# Reading a nanobody interface with a heavy-metal-associated domain

Target, a heavy-metal-associated domain-containing protein from Winogradskyella: MSLISNKVVPGKEGQVFGTNAKLSKDLEKIRQKILTVPGVNHVTINEHVFPRELKVCTDCLVELKAIEDVVIPLGFHVVPKEAFDF

Starting binder, a nanobody (VHH): QVQLQESGGGLVQPGGSLRLSCTASESIDSFDVVGWYRQISGKERELVARIYTDDGDTDYSDSVKGRFTITRDNTKNTVYLQMNSLKRGDTAVYYCNAFLIRPGTALTIWGQGTQVTVSS

Structure prediction before any mutation:
């Protein structure tokens, strides 16, 4: 379980987010921004799926909103993969 | 409640053409992506084409590249799939799909499907 009460749970599994960003350059900007959130230690990109994904690993409980909010100024959004209904 | 309405399916001979329409109950620009999927009998639903609303870029499955074209008309809240050089293997139910990500939410909307049959 990667989420509890709107927080990312620390651990090696990480939390997968989907994004409406498509281009590698935009995904890299998003990755770098998420890395600035206190507690985030690792972010990986999967650009071979639709929607594109970022996996976020943390050292501690990190507010989901803190991750989502740092992305907004870039003109994109991220949401937990569990929010999708494909 | 956002709704998608497909139209334009039917029976066509191999080599023929058909245009599908997908009309949304709100502006196409309110979504991140609008597209077409199909389900060939006995198979999983698969991508046909999608259009990204921000820049108009498109993706096509390899099986339809060069034959199918996705376009949009924002004044009619409509996305089209022009299908040329149809083959019997294109027989399927075609579904419109819209996709949107916003803070705290993801929305995936499917239409009801329209049958396309390619047969002599």
């Amino acid at each position: 379980m990667s989420l509890i009460s709107n927080k990312v749970v620390p651990g090696k599994e990480g939390q997968v987010f989907g994004t409406n960003a498509k281009l590698s350059k935009d995904l890299e900007k998003i990755r770098q921004k998420i890395l600035t959130v206190p507690g985030v230690n690792h972010v990986t990109i999967n650009e071979h799926v639709f929607p594109r994904e970022l996996k976020v690993c943390t050292d501690c409980l990190v507010e989901l909103k803190a991750i989502e909010d740092v992305v907004i100024p870039l003109g994109f959004h991220v949401v937990p993969k569990e929010a999708f209904d494909f | 409640q956002v709704q998608l309405q497909e139209s334009g399916g039917g029976l066509v001979q191999p080599g023929g053409s058909l245009r599908l329409s997908c009309t949304a109950s709100e502006s196409i620009d309110s979504f991140d992506v609008v597209g077409w999927y199909r389900q060939i009998s006995g198979k999983e639903r698969e991508l046909v084409a999608r259009i990204y609303t921000d820049d108009g870029d498109t993706d096509y499955s390899d099986s339809v590249k060069g034959r199918f074209t996705i376009t949009r008309d924002n004044t009619k809240n409509t996305v089209y799939l022009q299908m040329n050089s149809l083959k019997r293997g294109d027989t399927a139910v075609y579904y419109c799909n819209a996709f949107l990500i916003r803070p705290g939410t993801a929305l995936t909307i499917w239409g009801q499907g329209t049958q396309v049959t390619v047969s002599s």

The site combines strand residues such as Thr19 and Val79 with loops carrying Asn20, Lys22, Phe50, Pro51, His77 and the Phe84–Asp85–Phe86 tail. The binder's CDR1 and CDR2 meet the target's Asn20, Lys22 and Phe50, while CDR3 stretches across to the tail. Numbering is sequential along each chain, rather than by an antibody scheme.

All structures and binding outcomes here are computed, not measured. Each trial is compared with the working design, the best so far, and its replacements are carried forward only where stated.

## 1. p.Arg102Gly

When p.Arg102Gly is introduced into CDR3, predicted binding is essentially unchanged. The arginine only grazes the target's Asn20, His77 and Val79, and glycine still brushes the last two, suggesting that the long side chain contributes little. The starting binder remains the working design.

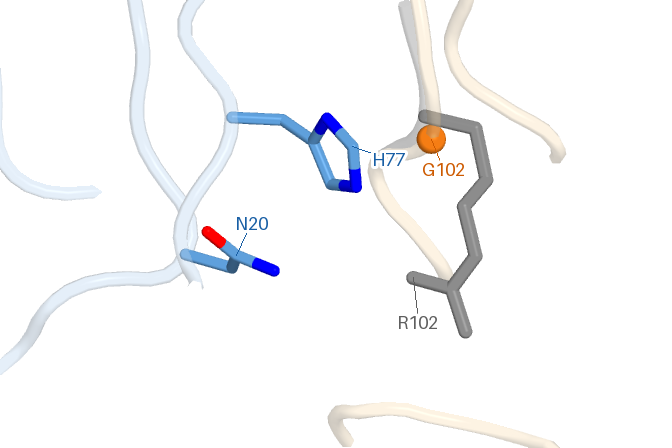
The p.Arg102Gly replacement beside target Asn20 and His77, with the old side chain gray, the new one orange and target residues blue. These views use one predicted model apiece and draw its polar contacts as dashes; the discussion ignores those that don't recur across predictions.

## 2. p.Val33Phe and p.Asp57Trp

Benchmarked against the working design, the variant with p.Val33Phe and p.Asp57Trp ranks far lower for predicted binding. In CDR1, Val33 rests on target Phe50, and in CDR2, Asp57 forms a salt bridge with target Lys22. With two large aromatics in their place, the binder cannot be positioned reliably. Crowding is plausible, but neither replacement can be singled out.

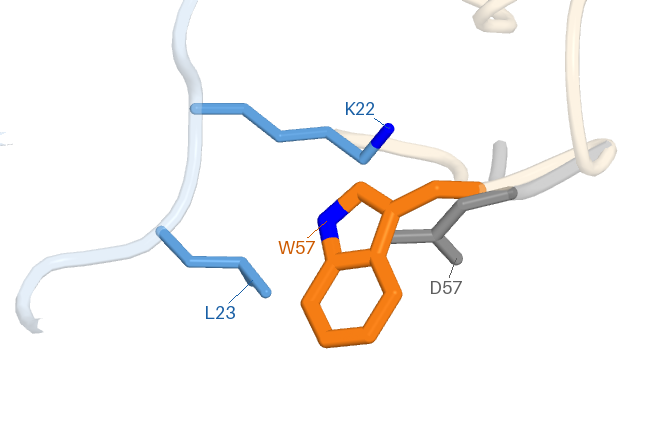
The p.Asp57Trp replacement with target Lys22 and Leu23.

## 3. p.Ile101Asn and p.Gly104Leu

It would seem that p.Ile101Asn and p.Gly104Leu together leave predicted affinity far lower. Both sit in CDR3, where Ile101 lies against the target's Thr19, Asn20, His77, Val79 and Phe84, and Gly104 skims its Glu68 and Val79. No dependable complex emerges. Burying a polar amide could be costly, as could restricting the loop by removing glycine.

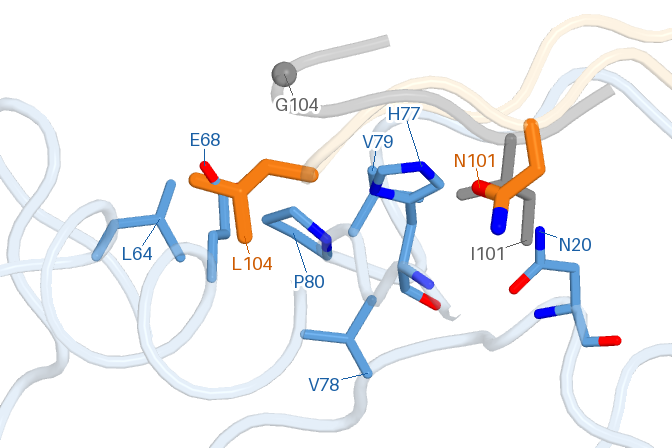
The p.Ile101Asn and p.Gly104Leu variant laid onto the earlier design's pose, near target Asn20, Glu68, His77 and Val79.

## 4. p.Phe99Met

On its own, p.Phe99Met appears highly detrimental to predicted binding. The CDR3 phenylalanine nestles among the target's Phe50, Pro51, Phe84 and Phe86, whereas the methionine variant has no well-defined binding position. Hydrophobicity alone seems insufficient: this aromatic cluster probably needs a flat, rigid ring.

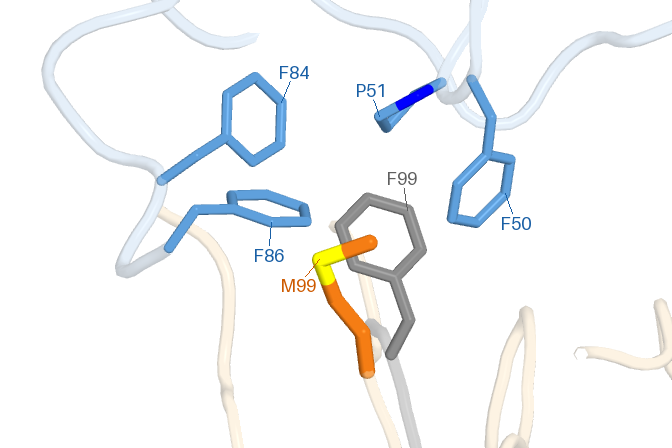
The p.Phe99Met replacement amid target Phe50, Pro51, Phe84 and Phe86.

## 5. p.Ile101Met

When p.Ile101Met is introduced, predicted binding improves. Methionine keeps all of isoleucine's target partners and adds Gly18 and Pro51. Its longer, unbranched chain probably follows this uneven surface more closely while remaining nonpolar. Met101 enters the working design.

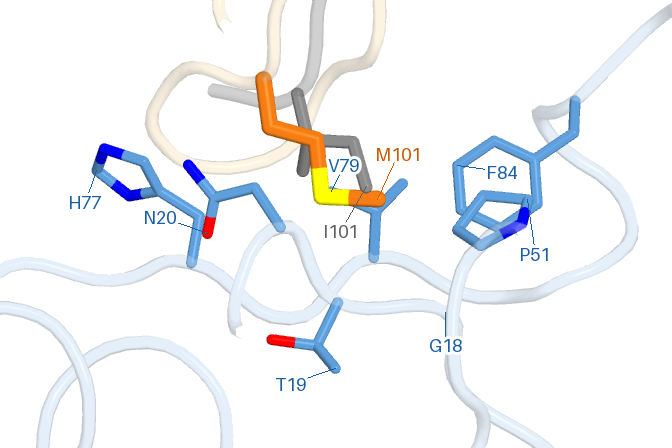
The p.Ile101Met replacement among target Gly18, Thr19, Asn20, Pro51, His77, Val79 and Phe84.

## 6. p.Phe99Ile and p.Gly104His

Against the working design, the variant with p.Phe99Ile and p.Gly104His ranks far lower for predicted binding. Ile99 keeps the target's Phe50 and Phe86 but loses Pro51 and Phe84. His104 gains hydrogen bonds to target Glu68 and Asp69, while binder Arg50 comes near the like-charged target Arg52. Losing the ring may outweigh the new bonds, though the effects are not separated.

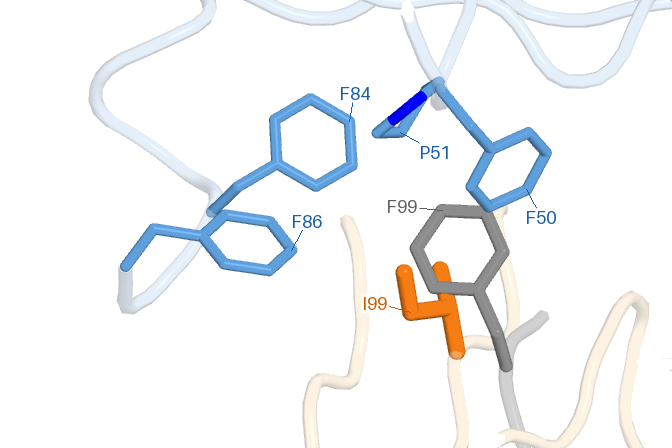
The p.Phe99Ile replacement with target Phe50, Pro51, Phe84 and Phe86.

## 7. p.Arg102Gly and p.Thr108Tyr

It would seem that p.Arg102Gly with p.Thr108Tyr leaves predicted affinity higher. In the working design, Thr108 of CDR3 hardly reaches the target's tail, but tyrosine lies against its Phe84 and Phe86. The backbones of binder Tyr108 and Ala106 also hydrogen-bond to the backbone of target Asp85, although Phe99 and Met101 give up some packing.

Because Gly102 alone was neutral in the starting binder, tyrosine is the likelier contributor. Both replacements are carried forward.

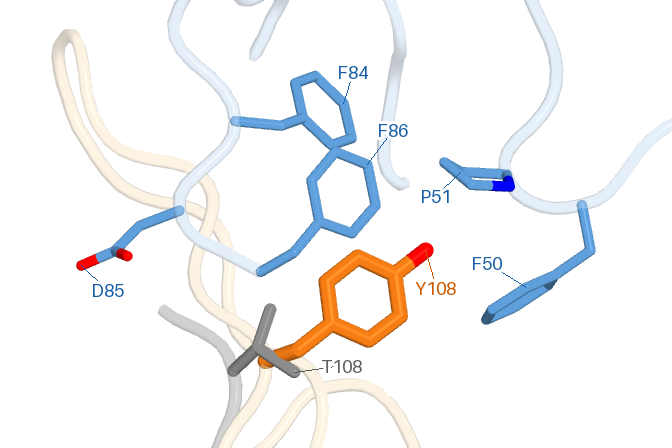
The p.Thr108Tyr replacement with target Phe50, Pro51, Phe84, Asp85 and Phe86.

## 8. p.Asp55Leu and p.Gly102Ala

The pairing of p.Asp55Leu and p.Gly102Ala appears detrimental to predicted binding. Asp55 in CDR2 forms a salt bridge with target Lys22, whereas leucine finds no lasting partner. Ala102 brushes the target much as glycine does. The lost charge pair is the visible explanation, but a backbone effect from alanine remains possible.

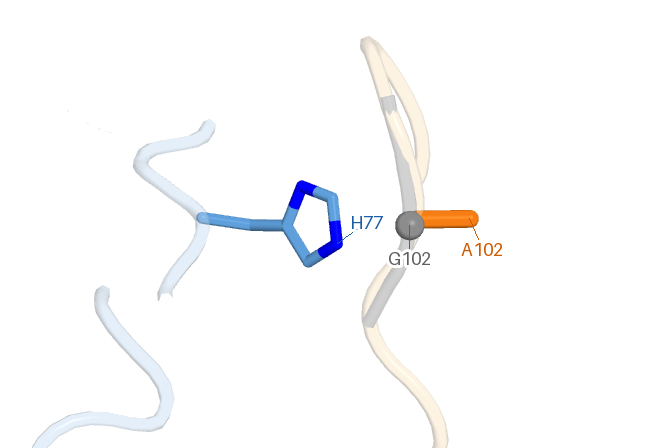
The p.Gly102Ala replacement beside target His77.

## 9. p.Val33Thr and p.Asp57Tyr

When p.Val33Thr and p.Asp57Tyr are introduced, predicted binding improves. Threonine, similar in shape to valine, stays against target Phe50. Tyr57 trades a salt bridge for packing on target Lys22, whose long hydrocarbon stem suits a ring, and binder Asp54 takes up a bridge to that lysine. Elsewhere, Tyr108 reaches target Phe50 and Met101 regains target Phe84. The credit cannot be divided, and both replacements join the working design.

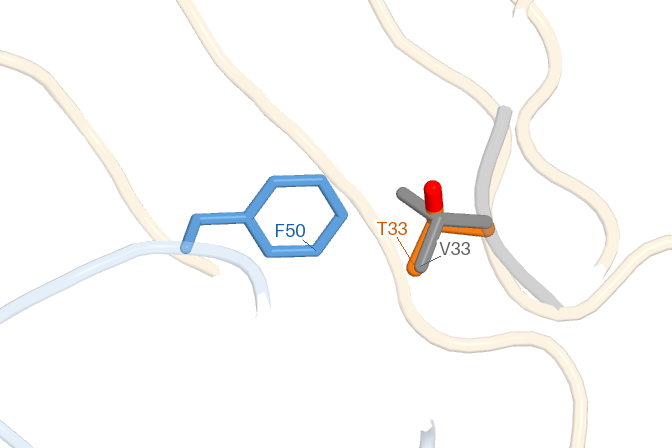
The p.Val33Thr replacement beside target Phe50.

## 10. p.Thr33Ile and p.Thr105Pro

Compared with the working design, the variant with p.Thr33Ile and p.Thr105Pro ranks far lower for predicted binding. Thr33 leans on target Phe50, while Thr105 in CDR3 only skims target Val79. The variant's placement is too uncertain to read contacts from. Isoleucine may crowd the interface, or proline may distort the loop.

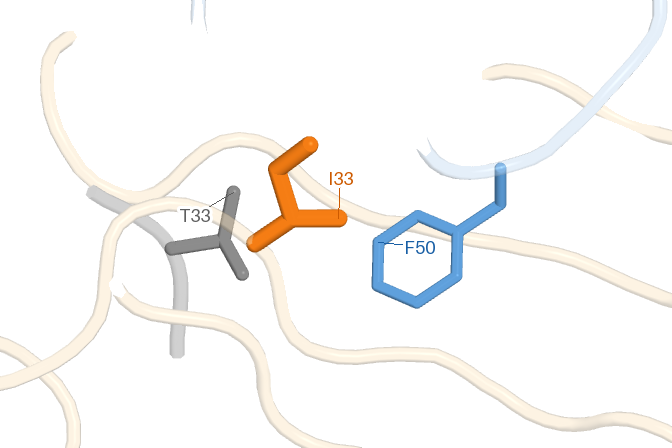
The p.Thr33Ile replacement beside target Phe50.

## 11. p.Tyr57Glu and p.Leu107Asn

It would seem that p.Tyr57Glu and p.Leu107Asn leave predicted affinity about where it was. Glu57 swaps packing on target Lys22 for a salt bridge, and Asn107 in CDR3 loosens leucine's contact with target Asp85. Either way of engaging the lysine may serve, unless the two replacements offset each other. Neither is kept.

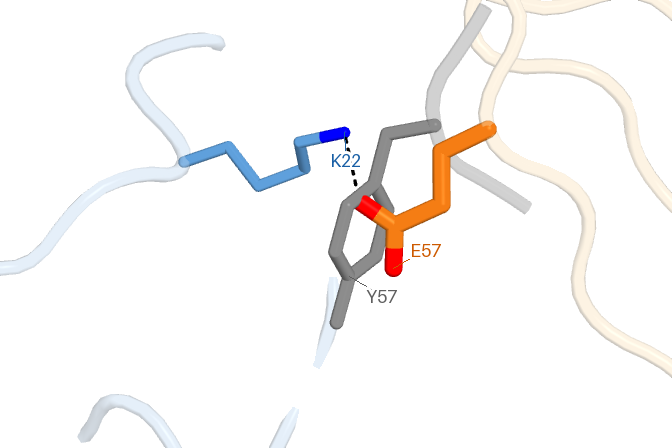
The p.Tyr57Glu replacement beside target Lys22.

## 12. p.Phe99Val and p.Ala106Arg

Together, p.Phe99Val and p.Ala106Arg appear highly detrimental to predicted binding. Valine removes the ring facing the target's Phe50, Pro51 and Phe84. Arginine puts a long, charged chain where CDR3's small Ala106 tucks against target Val79 and Phe84. No credible arrangement is found, and either replacement could be responsible.

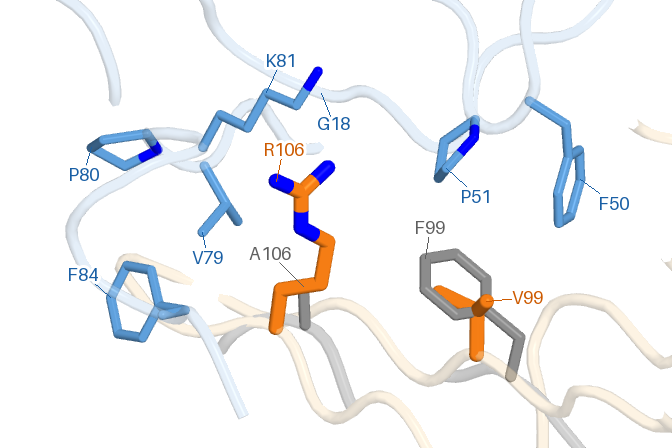
The p.Phe99Val and p.Ala106Arg replacements near target Phe50, Pro51, Val79 and Phe84.

## 13. p.Tyr57Phe and p.Met101Ser

When p.Tyr57Phe and p.Met101Ser are introduced, predicted binding weakens sharply, and the binder's position becomes uncertain. Phenylalanine removes only a hydroxyl from the ring beside target Lys22. Serine, however, is probably too short and polar to cover methionine's broad patch, making it the stronger suspect, though it is not tested alone.

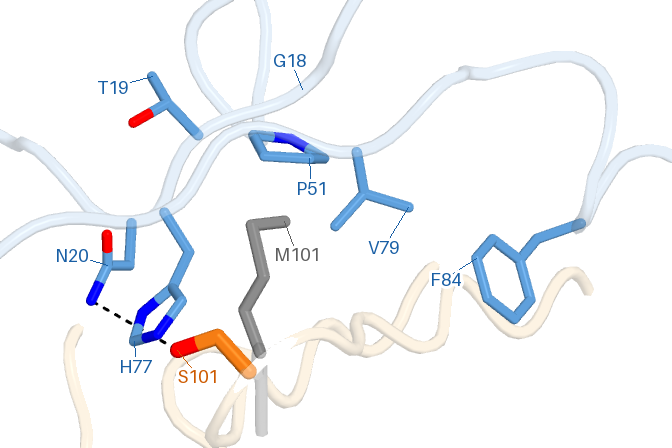
The p.Met101Ser replacement among target Gly18, Thr19, Asn20, His77, Val79 and Phe84.

## 14. p.Gly102Val

Benchmarked against the working design, the p.Gly102Val variant ranks lower for predicted binding. Valine, like glycine, only brushes target His77 and Val79, yet binder Phe99, Ala106 and Tyr108 each lose a packing partner. Size alone is an unlikely cause, since arginine and glycine performed alike earlier. Branching next to the backbone may instead shift CDR3.

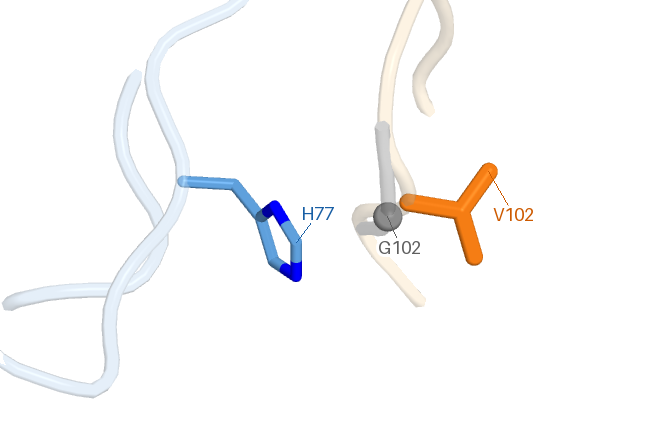
The p.Gly102Val replacement beside target His77.

## 15. p.Pro103Arg and p.Tyr108Lys

It would seem that p.Pro103Arg and p.Tyr108Lys leave predicted affinity lower. In CDR3, Arg103 exchanges proline's packing on target His77 for a salt bridge to target Asp69, but also approaches the positive target Lys65. Lys108 retains only Phe86 of tyrosine's aromatic partners, and both backbone hydrogen bonds to target Asp85 disappear. The new charge pair apparently cannot offset these losses.

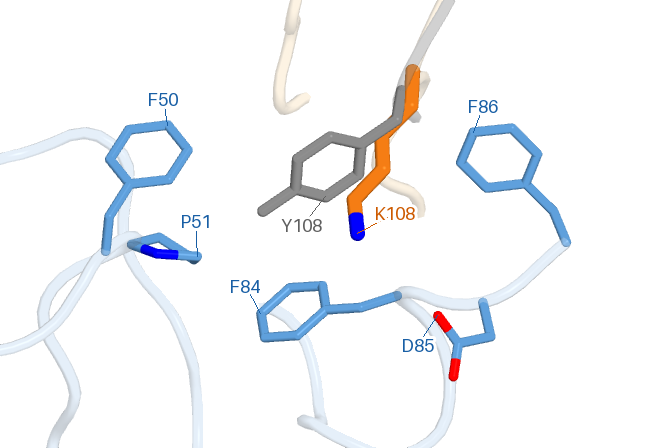
The p.Tyr108Lys replacement with target Phe50, Phe84, Asp85 and Phe86.

## 16. p.Leu107Met

The p.Leu107Met replacement appears inconsequential for predicted binding. Leucine rests against target Asp85, while methionine makes only glancing contact. Together with the asparagine result, this suggests that the side chain here matters little. Leu107 stays.

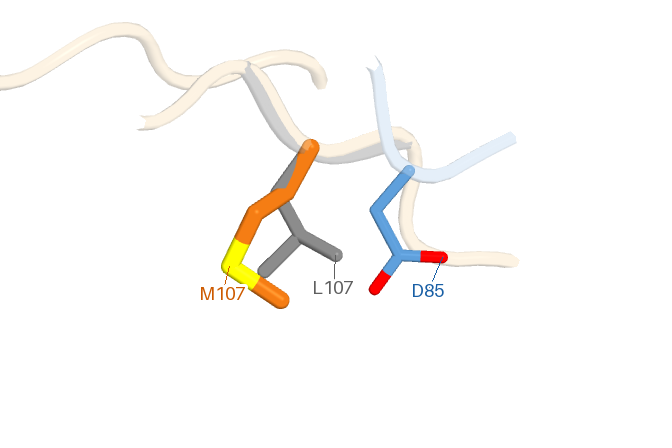
The p.Leu107Met replacement beside target Asp85.

## 17. p.Met101Ile and p.Pro103Arg

When p.Met101Ile and p.Pro103Arg are introduced, predicted binding is greatly weakened. Returning to isoleucine gives up the target's Gly18 and Phe84. Arg103 again bridges to target Asp69 close to Lys65, and its backbone hydrogen-bonds to target His77. Undoing trial 5 probably accounts for part of the decline, and losing proline's rigidity may add to it.

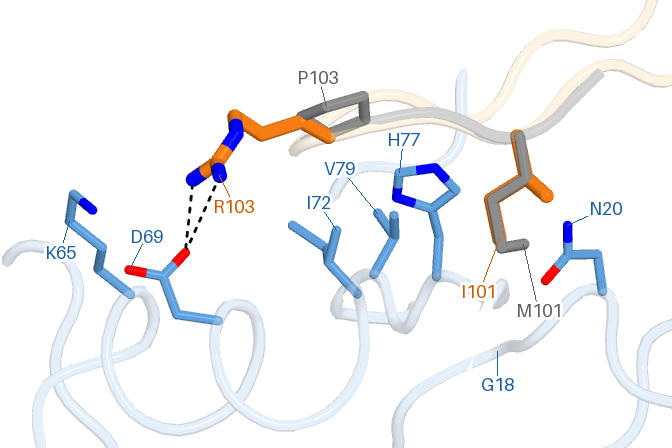
The p.Met101Ile and p.Pro103Arg replacements near target Gly18, Asn20, Lys65, Asp69, His77 and Val79.

## 18. p.Asp55Ser and p.Ala106Ile

Against the working design, the variant with p.Asp55Ser and p.Ala106Ile ranks far lower for predicted binding. Target Lys22 loses its salt bridges with binder Asp55 and Asp54, though it gains one with binder Asp59. Ile106 still touches target Val79 and Phe84 but loses the backbone hydrogen bond to Asp85, perhaps because its bulk holds the chains apart. Both changes could contribute.

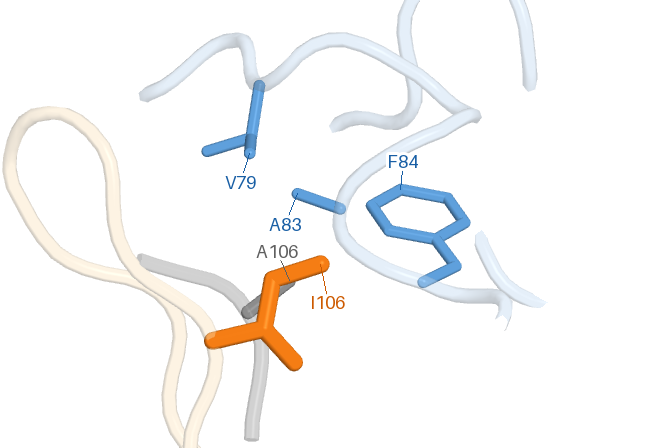
The p.Ala106Ile replacement with target Val79, Ala83 and Phe84.

## The resulting design

The best design is that of trial 9, carrying p.Val33Thr, p.Asp57Tyr, p.Ile101Met, p.Arg102Gly and p.Thr108Tyr. It ranks far above the starting binder for predicted binding, and its interface is modelled with confidence.

Its sequence is: QVQLQESGGGLVQPGGSLRLSCTASESIDSFDTVGWYRQISGKERELVARIYTDDGYTDYSDSVKGRFTITRDNTKNTVYLQMNSLKRGDTAVYYCNAFLMGPGTALYIWGQGTQVTVSS

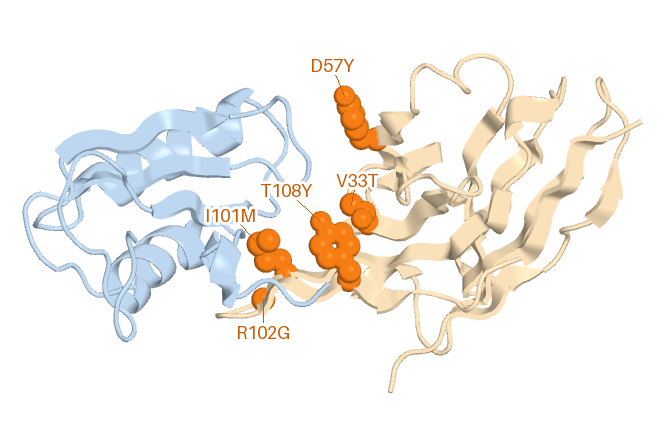
The whole final complex, with the target pale blue, the binder pale orange and side chains that differ from the start as orange spheres.

## What this target wants from a binder

The predictions favor a nonpolar CDR3 core. Phe99 and Tyr108 supply rings to the target's aromatic cluster around Phe50 and Phe84, and Met101 spreads a flexible chain from target Gly18 to Val79 and Phe84. A small Ala106 seems to let the binder's backbone hydrogen-bond with target Asp85.

Around that core, they favor a compact side chain at binder position 33 and acidic Asp54 and Asp55 facing target Lys22, with tyrosine or glutamate at 57. Position 107 appears tolerant, and glycine suits 102.

The clearest things to avoid, each tested alone, are methionine in place of the ring at 99 and valine at 102. Paired replacements also caution, less directly, against short polar residues at 101, bulk at 33, 104 or 106, arginine at 103, proline at 105, lysine at 108 and losing the charge at 55.